# Mutating an antibody Fv against a Photobacterium antitoxin Xre/MbcA/ParS-like toxin-binding domain-containing protein

Target sequence: MAKSLEQANELLRSWGATIAQCNTAFPTTADQIESDTRINTLFSIQESLELLFNDAKQRQGFMTSTHKNMFDNHKPLSLIANGKLDDLIEVQRQIRSLVCI

Starting Fv, numbered sequentially along each chain: VH: DVQLQESGPSLVKPSQTLSLTCSVTGDVSSLLGLSWIRKFPGNRLEYMGYVLISGRTLYNPSLKSRISITRDTSKNQYYLDLNSVTTEDTATYYCANGELDYWGQGTLVTVSA VL: DIVLTQSPATLSVTPGNSVSLSCRASQSIEEYLHWYQQKSHESPRLLIKAASTRLSGIPSRFSGSGSGTDFTLSINSVETEDFGMYFCQQTYKPPATFGGGTKLEIK

Predicted starting complex, target first:
């Protein structure tokens, strides 16, 4: 599934990301392969969120709320936007595990 | 933090339907889904299935069409129905949240003639 | 279904010593492996998620490692409260499955 950076930014904004967060979610040090991995991971997260929540406001609410145990009192969106690939992948794993049981 | 508690009969006859309720209290708005897990004599755990906040369900194929997991969100109650039970369904039944980090205390259900 | 094989079935240890518990998957499950503790007359308690991420409130003497098919739960300097059953669980491919467990008991 070939998604563009523009489509990824639209997805991030649908989750409630600010323009600043969209920019930091794709660090300038990332090469094209890493950027493609980040894009694919974001759309994988969206697929799981659609199974978990029927409605975009619920998905935004989840992504912008702190989660004590699942995300160690962080917001998933903040972890995605901090620029660390390992944190993005961990968000994917946690959410996927909710629906792929 | 959420609290989960199973309730229902402790004894069910073969061929009947086992029906259990999971009551959820505490921070119920944080609940993303509800899972049922059972532990057989001999310490074997089996994941039975879930219902997500969206209403989507997923059932272990080993239970085929015998299992139904439903909910009443106005009561914060979740239900397990297991049809046509046999003595092999004797187990301790647990409900747990979607992350499996909060579990009920478990309820032993014995299937016996 | 993905089979998780735990070994040993029983592990006897003197408090203060360290142990490692093994979980092996029948196919790669990446890092979708979770560890639970269950003491007598209690419900399972999630210790480690995603192979190596310790939950809040779990003592630092517990650690998890591995990926793919081979996973290890390590308990550094076992305490008397650690005795009980330990189960691994995968969430890579439905249905989620559990290992057969390792009983950790006092030597």
């Amino acid at each position: 599934m070939a998604k563009s950076l523009e489509q990824a930014n639209e997805l991030l904004r649908s989750w409630g990301a600010t323009i600043a967060q969209c920019n930091t979610a794709f660090p300038t040090t990332a090469d094209q392969i890493e950027s493609d991995t980040r894009i694919n991971t974001l759309f994988s997260i969206q697929e799981s969120l659609e199974l978990l929540f029927n409605d975009a406001k619920q998905r935004q609410g989840f992504m912008t709320s702190t989660h004590k145990n699942m995300f160690d009192n962080h917001k998933p969106l903040s972890l995605i936007a901090n620029g660390k690939l390992d944190d993005l992948i961990e968000v994917q794993r946690q959410i996927r595990s909710l629906v792929c049981i | 933090d959420v609290q989960l508690q199973e309730s229902g009969p402790s004894l069910v006859k073969p061929s009947q339907t086992l029906s259990l309720t999971c009551s959820v209290t505490g921070d119920v708005s944080s609940l993303l889904g509800l899972s049922w897990i059972r532990k057989f004599p001999g310490n074997r755990l089996e994941y039975m299935g879930y219902v997500l906040i969206s209403g989507r369900t997923l059932y272990n194929p080993s239970l085929k069409s015998r299992i139904s997991i439903t909910r009443d969100t106005s009561k914060n109650q979740y239900y397990l129905d297991l049809n046509s039970v046999t003595t092999e369904d004797t187990a301790t039944y647990y409900c747990a949240n979607g992350e499996l980090d909060y579990w009920g205390q478990g309820t032993l259900v014995t299937v016996s003639a | 279904d993905i089979v998780l094989t735990q070994s040993p079935a029983t592990l006897s240890v003197t408090p203060g010593n360290s142990v490692s518990l093994s979980c092996r998957a029948s196919q790669s499950i990446e890092e979708y492996l979770h560890w639970y503790q269950q003491k007598s007359h209690e419900s399972p308690r999630l210790l480690i998620k995603a192979a190596s991420t310790r939950l809040s409130g779990i003592p630092s003497r517990f650690s998890g490692s591995g990926s793919g098919t081979d996973f290890t739960l390590s308990i550094n300097s076992v305490e008397t409260e650690d005795f009980g059953m330990y189960f691994c669980q995968q969430t890579y491919k439905p249905p989620a499955t559990f290992g057969g467990g390792t009983k950790l008991e006092i030597k």

All structures and binding changes here are computed predictions, not measurements.

## VH Leu32Met and VL Tyr32Ala

Problem: Is VH Leu32Met with VL Tyr32Ala an upgrade on the starting template?

Solution: No, it is a large predicted downgrade. In CDR-H1, methionine preserves leucine's contacts with target Phe53 and Phe62. In CDR-L1, alanine loses tyrosine's packing against target Arg93 and Arg96, the likelier cause, though neither mutation is tested alone.

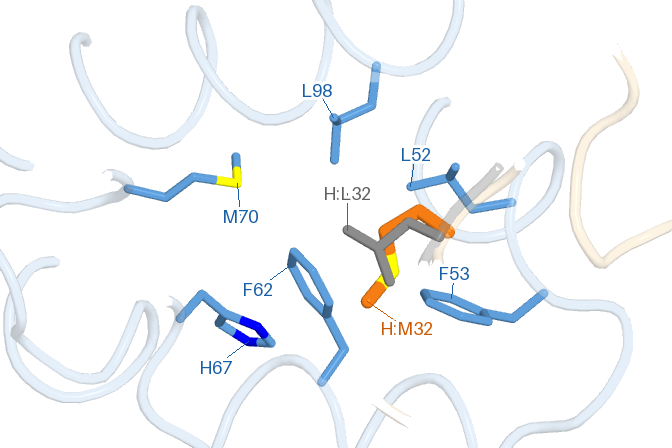
VH Leu32Met near target Phe53 and Phe62, with the old side chain gray, the new one orange and target residues blue. Dashes in these pictures mark polar contacts in a single prediction; some don't hold up in repeat predictions, and the text doesn't count them.

## VH Leu32Ile, Tyr50Phe and Arg56Tyr

Problem: Describe how this triple mutant binds compared with the template.

Solution: It is predicted to bind far more weakly. Isoleucine, branched near the backbone, touches target Leu98 instead of the two phenylalanines. In CDR-H2, Phe50 still meets target Val99 and Ile101 but lacks the hydroxyl that bonds to the Val99 backbone. Tyr56 keeps arginine's contact with target Leu51, so the first two mutations look more suspect.

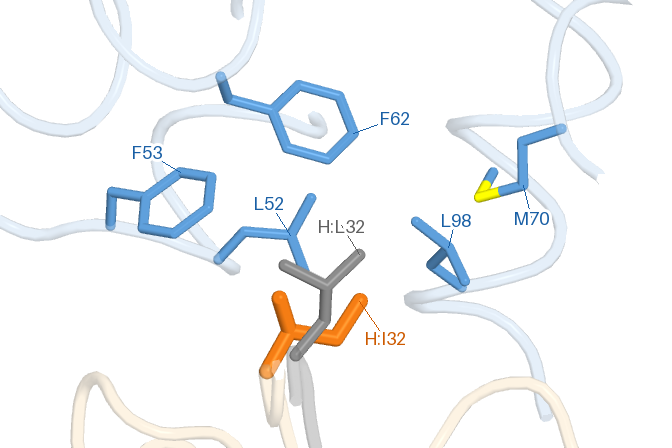
VH Leu32Ile near target Phe53, Phe62 and Leu98.

## VH Leu52Ile, VH Arg56Trp and VL Lys49Tyr

Problem: Do these mutations weaken the interaction?

Solution: Yes, the predicted interaction is much weaker. In the template, VH Leu52 rests against target Leu52 and Val99, and VH Arg56 against target Leu51. Framework VL Lys49 hydrogen-bonds to target Gln94 and the Asn69 and Met70 backbones, a network tyrosine would struggle to reproduce. The mutant cannot be docked reliably, so the cause remains open.

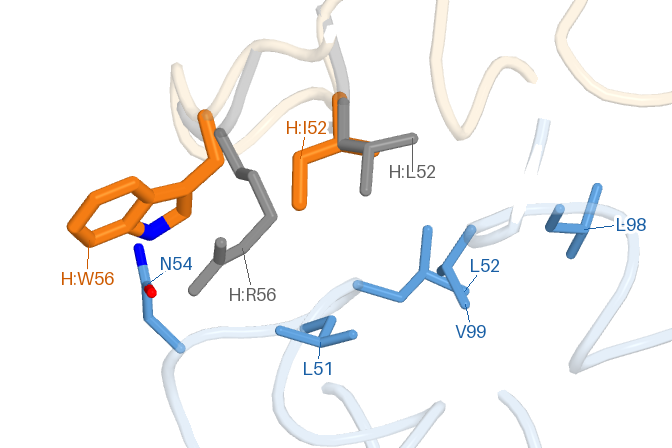
VH Arg56Trp and Leu52Ile, overlaid on the template's pose, near target Leu51, Leu52 and Val99.

## VL Tyr92Asn

Problem: Is VL Tyr92Asn likely to strengthen binding?

Solution: No, it is predicted to weaken it. This CDR-L3 position keeps its backbone hydrogen bond to target Arg96, and asparagine adds another. However, neighboring VL Thr91 loses target Ser97 and Ile101, and VH Ile53 loses target Leu52. The extra bond may not repay those losses.

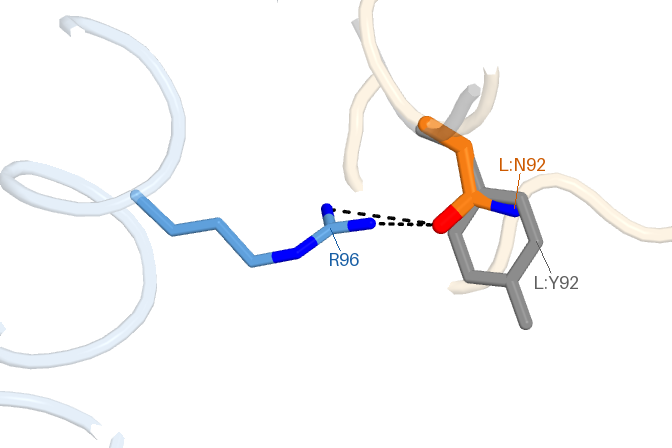
VL Tyr92Asn beside target Arg96.

## VH Leu32Glu and Ser54Arg

Problem: Should I worry that this pair might wreck binding?

Solution: Yes, binding is predicted to worsen sharply, and no dependable pose emerges. Glutamate puts a charge where leucine meets target Phe53 and Phe62. Arginine replaces a small CDR-H2 serine that hydrogen-bonds with target Leu51, Leu52 and Asn54, largely through backbone atoms. Either buried charge or crowding could be responsible.

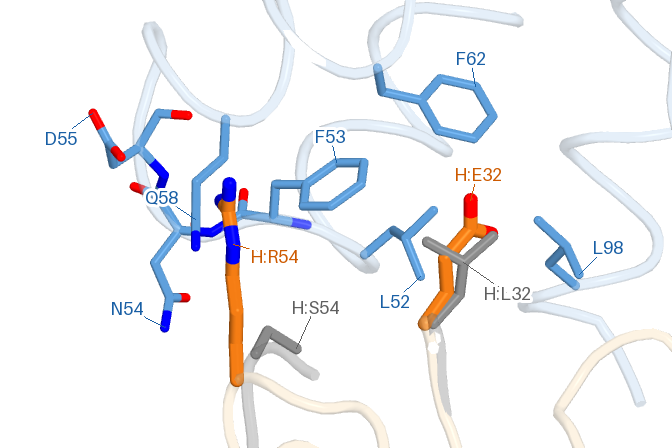
VH Leu32Glu and Ser54Arg, overlaid on the template's pose, near target Phe53, Asn54 and Phe62.

## VL Thr53Lys

Problem: Is VL Thr53Lys an upgrade?

Solution: Yes, it is a predicted upgrade and becomes the template. Threonine in CDR-L2 only grazes target Glu90, whereas the longer lysine lies against it. Reach and complementary charge plausibly help here, although no salt bridge appears.

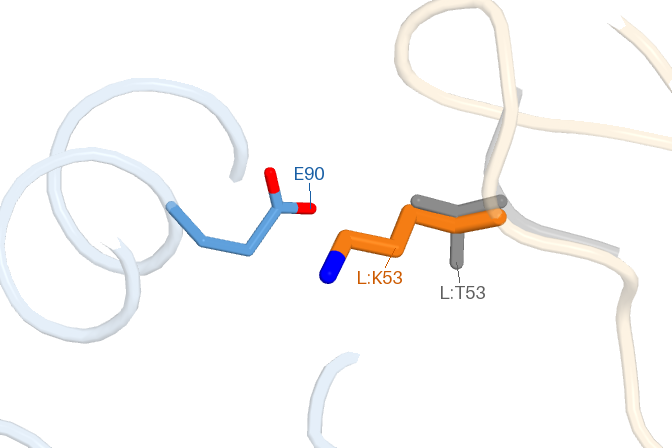
VL Thr53Lys beside target Glu90.

## VH Glu99Gly and VL Lys53Thr

Problem: Describe how this double mutant binds compared with the template.

Solution: It is predicted to bind more weakly. Glycine removes the CDR-H3 side chain lying across target Met70 and Leu98, while threonine gives up the packing against target Glu90. VH Leu32 also loses target Phe53. Because one mutation undoes the preceding gain, glycine's own cost is unclear.

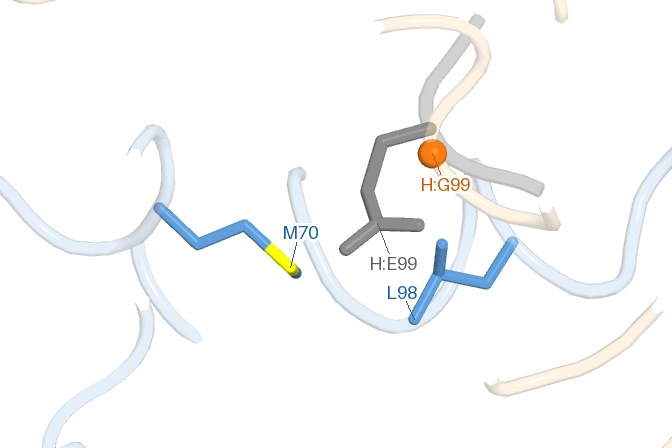
VH Glu99Gly near target Met70 and Leu98.

## VH Leu32Pro

Problem: Does VH Leu32Pro weaken the interaction?

Solution: Yes, severely, according to the prediction. Leucine reaches target Phe53, Phe62 and Leu98, but proline retains only Leu98. VH Tyr50 also loses target Val99, and VL Lys49 its bond to target Asn69. In this template, the short, rigid residue seems to unsettle the wider interface.

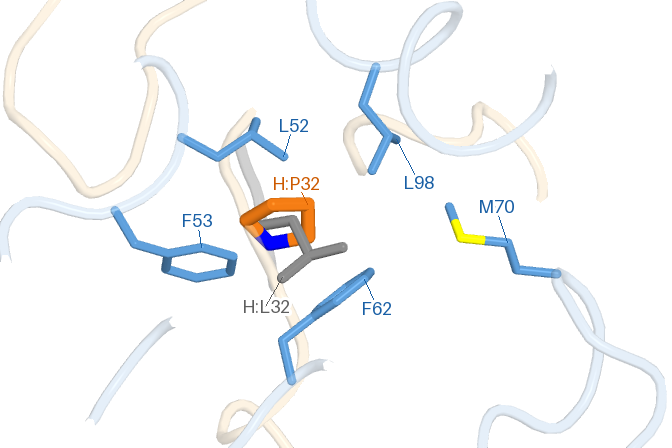
VH Leu32Pro near target Phe53, Phe62 and Leu98.

## VH Ser30Tyr, VH Glu99Leu and VL Tyr92Asn

Problem: Is this combination likely to strengthen binding?

Solution: No, weaker binding is predicted. Tyr30 gives CDR-H1 a new contact with target Lys68, Leu99 keeps glutamate's contacts with target Met70 and Leu98, and Asn92 again adds a bond to target Arg96. Elsewhere, packing against target Phe53, Glu90 and Arg93 is lost. VL Tyr92Asn is unfavorable alone and may mask any benefit from its companions.

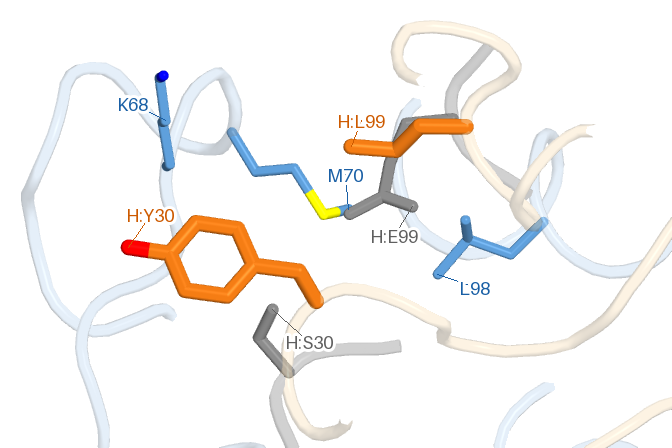
VH Glu99Leu and Ser30Tyr near target Lys68, Met70 and Leu98.

## VH Ser30Tyr, VH Gly98Gln and VL Glu31Asp

Problem: Should I worry that these three might wreck binding?

Solution: No, they are predicted to enhance it, and all three enter the template. In CDR-H3, glycine hardly reaches target Leu98, whereas glutamine lies against it and hydrogen-bonds to its backbone. In CDR-L1, the shorter Asp31 keeps the salt bridge to target Arg93 with less packing, while Tyr30 makes no lasting contact. VL Lys53 now forms a salt bridge with target Glu90. Glutamine is a plausible contributor, but its effect is not isolated.

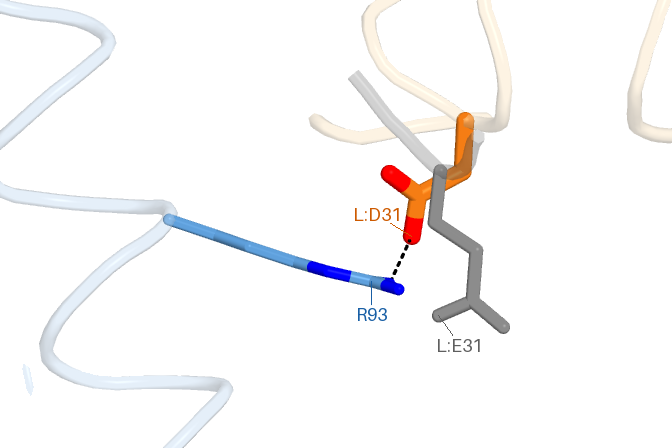
VL Glu31Asp beside target Arg93.

## VH Leu32Pro and VL Thr91Asn

Problem: Is this pair an upgrade?

Solution: No, the prediction is more of a sidegrade, so the template stays. Proline loses target Phe62 but this time holds Phe53 as well as Leu98. In CDR-L3, asparagine touches target Ile101 as threonine does. Keeping Phe53 may explain why proline is now tolerated, though both the template and the accompanying mutation differ from before.

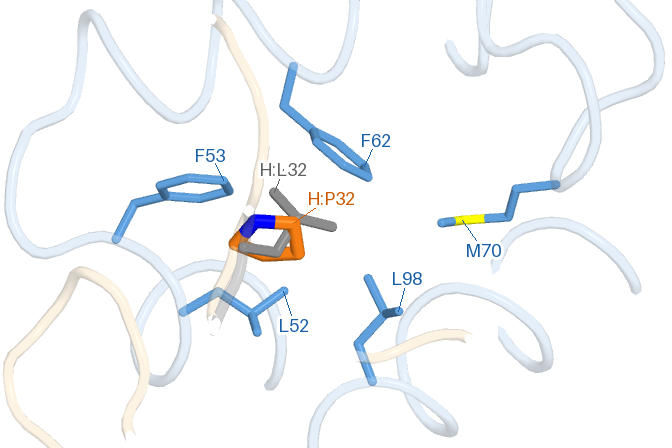
VH Leu32Pro near target Phe53, Phe62 and Leu98.

## VH Tyr50Val, VH Tyr102Leu and VL Tyr32Arg

Problem: Describe how this mutant binds compared with the template.

Solution: It is predicted to bind much more weakly. Val50 keeps target Ile101 but loses both packing and hydrogen bonding to Val99. Leu102, in CDR-H3, cannot make tyrosine's hydrogen bond to target Lys68. Arg32 gains a salt bridge with target Glu90, but leaves Arg96 and brings positive charge close to Arg93. Any of these could contribute.

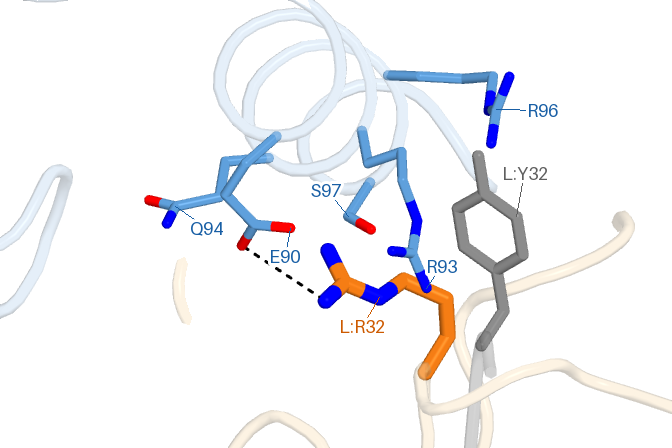
VL Tyr32Arg near target Glu90, Arg93 and Arg96.

## VH Ser54Phe, Leu58Phe and Leu100Asn

Problem: Do these mutations weaken the interaction?

Solution: Yes, the predicted loss is large. Phe54 touches target Phe53, Asn54 and Gln58 but forfeits all of serine's hydrogen bonds. Phe58 in CDR-H2 and Asn100 in CDR-H3 replace leucines that only brush the target. This suggests that bulk at VH 54, preventing a close backbone approach, is the main problem.

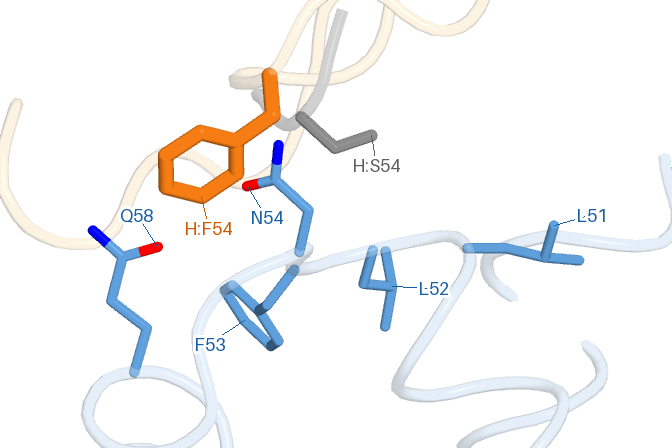
VH Ser54Phe near target Leu51, Leu52, Phe53, Asn54 and Gln58.

## VH Leu100Met, VL Tyr32Ile and VL Ala96Leu

Problem: Is this combination likely to strengthen binding?

Solution: No, it is predicted to be neutral. Met100 loses a marginal contact with target Ile101, and Ile32 only skims target Arg93 and Ser97. In CDR-L3, Leu96 trades alanine's packing and backbone bond with target Ile101 for contact with Cys100. The contacts do not readily explain this tolerance, but VL Tyr32 appears replaceable in this setting.

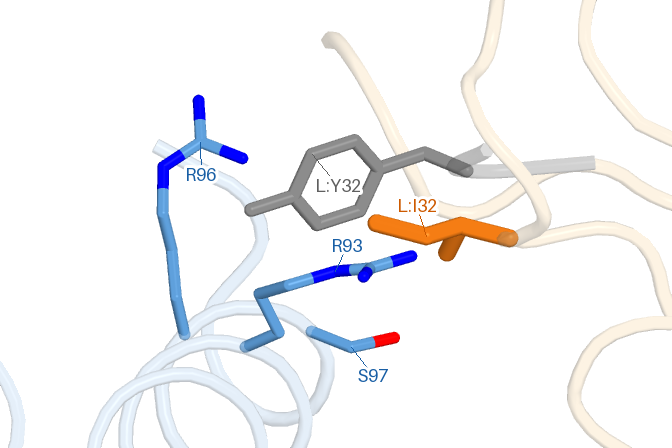
VL Tyr32Ile near target Arg93, Arg96 and Ser97.

## VH Ile53Gln

Problem: Should I worry that VH Ile53Gln might wreck binding?

Solution: No, it seems to leave predicted binding alone. Glutamine preserves this CDR-H2 position's contact with target Phe53 and adds a hydrogen bond to target Gln58. That bond may merely replace bonds to water, and the mutation is not kept.

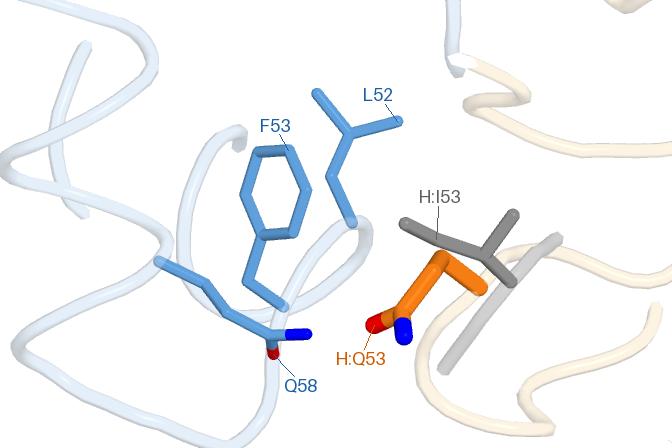
VH Ile53Gln near target Phe53 and Gln58.

## VL Ala96Leu

Problem: Is VL Ala96Leu an upgrade by itself?

Solution: No, it is a predicted sidegrade. Leucine again exchanges the packing and backbone bond with target Ile101 for contact with Cys100, while VL Ser56 gains a backbone bond to target Asn69. The gains and losses may simply balance.

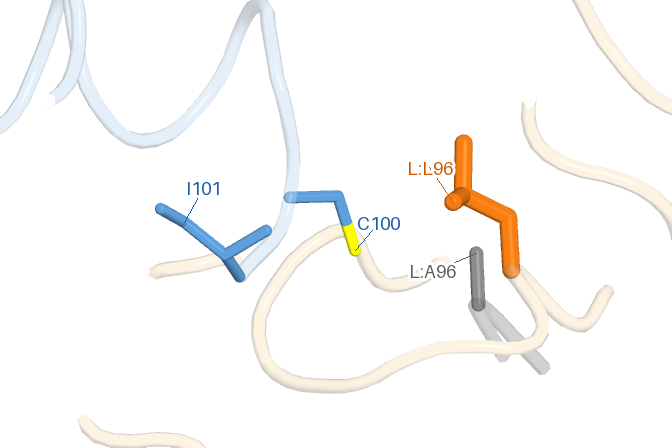
VL Ala96Leu near target Cys100 and Ile101.

## VL Lys53Thr

Problem: Describe how the VL Lys53Thr mutant binds compared with the template.

Solution: It is predicted to bind about as well. Threonine loses the packing and salt bridge with target Glu90, while the bond from VL Ser56 to target Asn69 appears again. Lysine stays, but its earlier advantage seems to depend on the surrounding design.

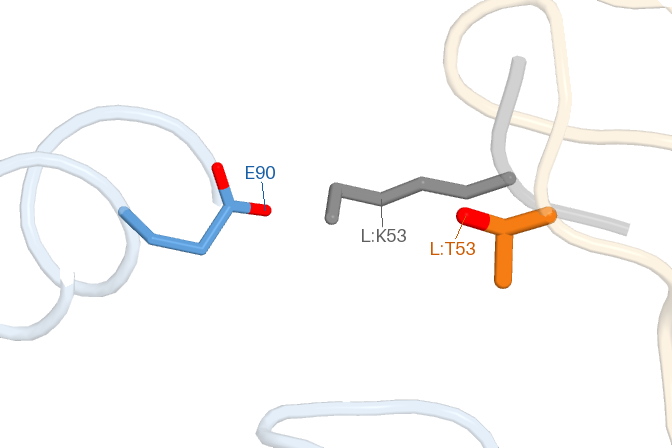
VL Lys53Thr near target Glu90.

## VH Glu99Leu and VL Ala96Gly

Problem: Does this pair weaken the interaction?

Solution: No, the predicted interaction tightens, and both mutations are kept. Leu99 adds target Asn69 to its contacts with Met70 and Leu98, two hydrophobic residues that should suit leucine better than glutamate. Gly96 gives up packing against target Ile101 but retains the backbone bond. VL Lys49 gains a bond to target Gln94, and VL Ser56 one to target Asn69. The credit cannot be divided, especially as Leu99 also appears in an earlier, unfavorable combination.

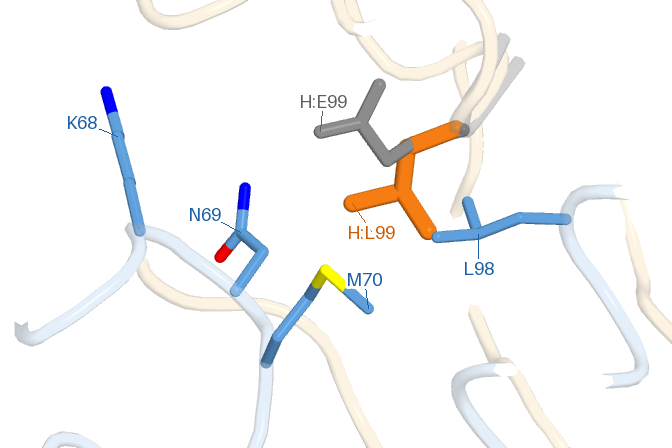
VH Glu99Leu near target Asn69, Met70 and Leu98.

## The best design

This last mutant is the best overall, with a confidently modelled interface and far better predicted binding than the starting Fv. It carries VH Ser30Tyr, Gly98Gln and Glu99Leu, and VL Glu31Asp, Thr53Lys and Ala96Gly.

Final sequence: VH: DVQLQESGPSLVKPSQTLSLTCSVTGDVSYLLGLSWIRKFPGNRLEYMGYVLISGRTLYNPSLKSRISITRDTSKNQYYLDLNSVTTEDTATYYCANQLLDYWGQGTLVTVSA VL: DIVLTQSPATLSVTPGNSVSLSCRASQSIEDYLHWYQQKSHESPRLLIKAASKRLSGIPSRFSGSGSGTDFTLSINSVETEDFGMYFCQQTYKPPGTFGGGTKLEIK

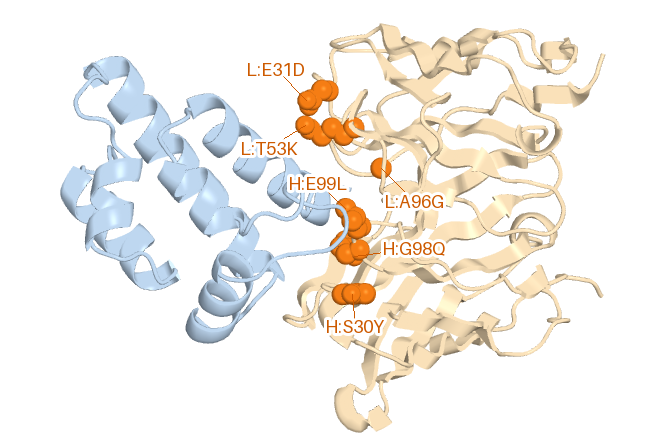
The final complex, with the target pale blue, the binder pale orange and side chains that differ from the start as orange spheres.

## What this target wants from a binder

The predictions favor hydrophobic packing supported by hydrogen bonds to the target's backbone. They support leucine at VH 32 against target Phe53 and Phe62, a small serine at VH 54 beside the target's Leu51–Asn54 stretch, and tyrosine at VH 50 bonding to target Val99. The best design covers target Met70 and Leu98 with VH Gln98 and Leu99, though their individual value is untested.

Around the polar surface, the predictions favor an acidic VL 31 facing target Arg93, VL Lys49 bonding to target Asn69 and Gln94, and tyrosine over asparagine at VL 92. VL Lys53 beside target Glu90 helps in one template and is dispensable in another, while VH 53 and VL 96 tolerate some variety.

Judging mostly from combined mutations, the predictions disfavor charge at VH 32, bulk at VH 54, loss of the VH Tyr50 hydroxyl, and alanine or arginine at VL 32. An added hydrogen bond or salt bridge is not enough by itself to improve predicted binding.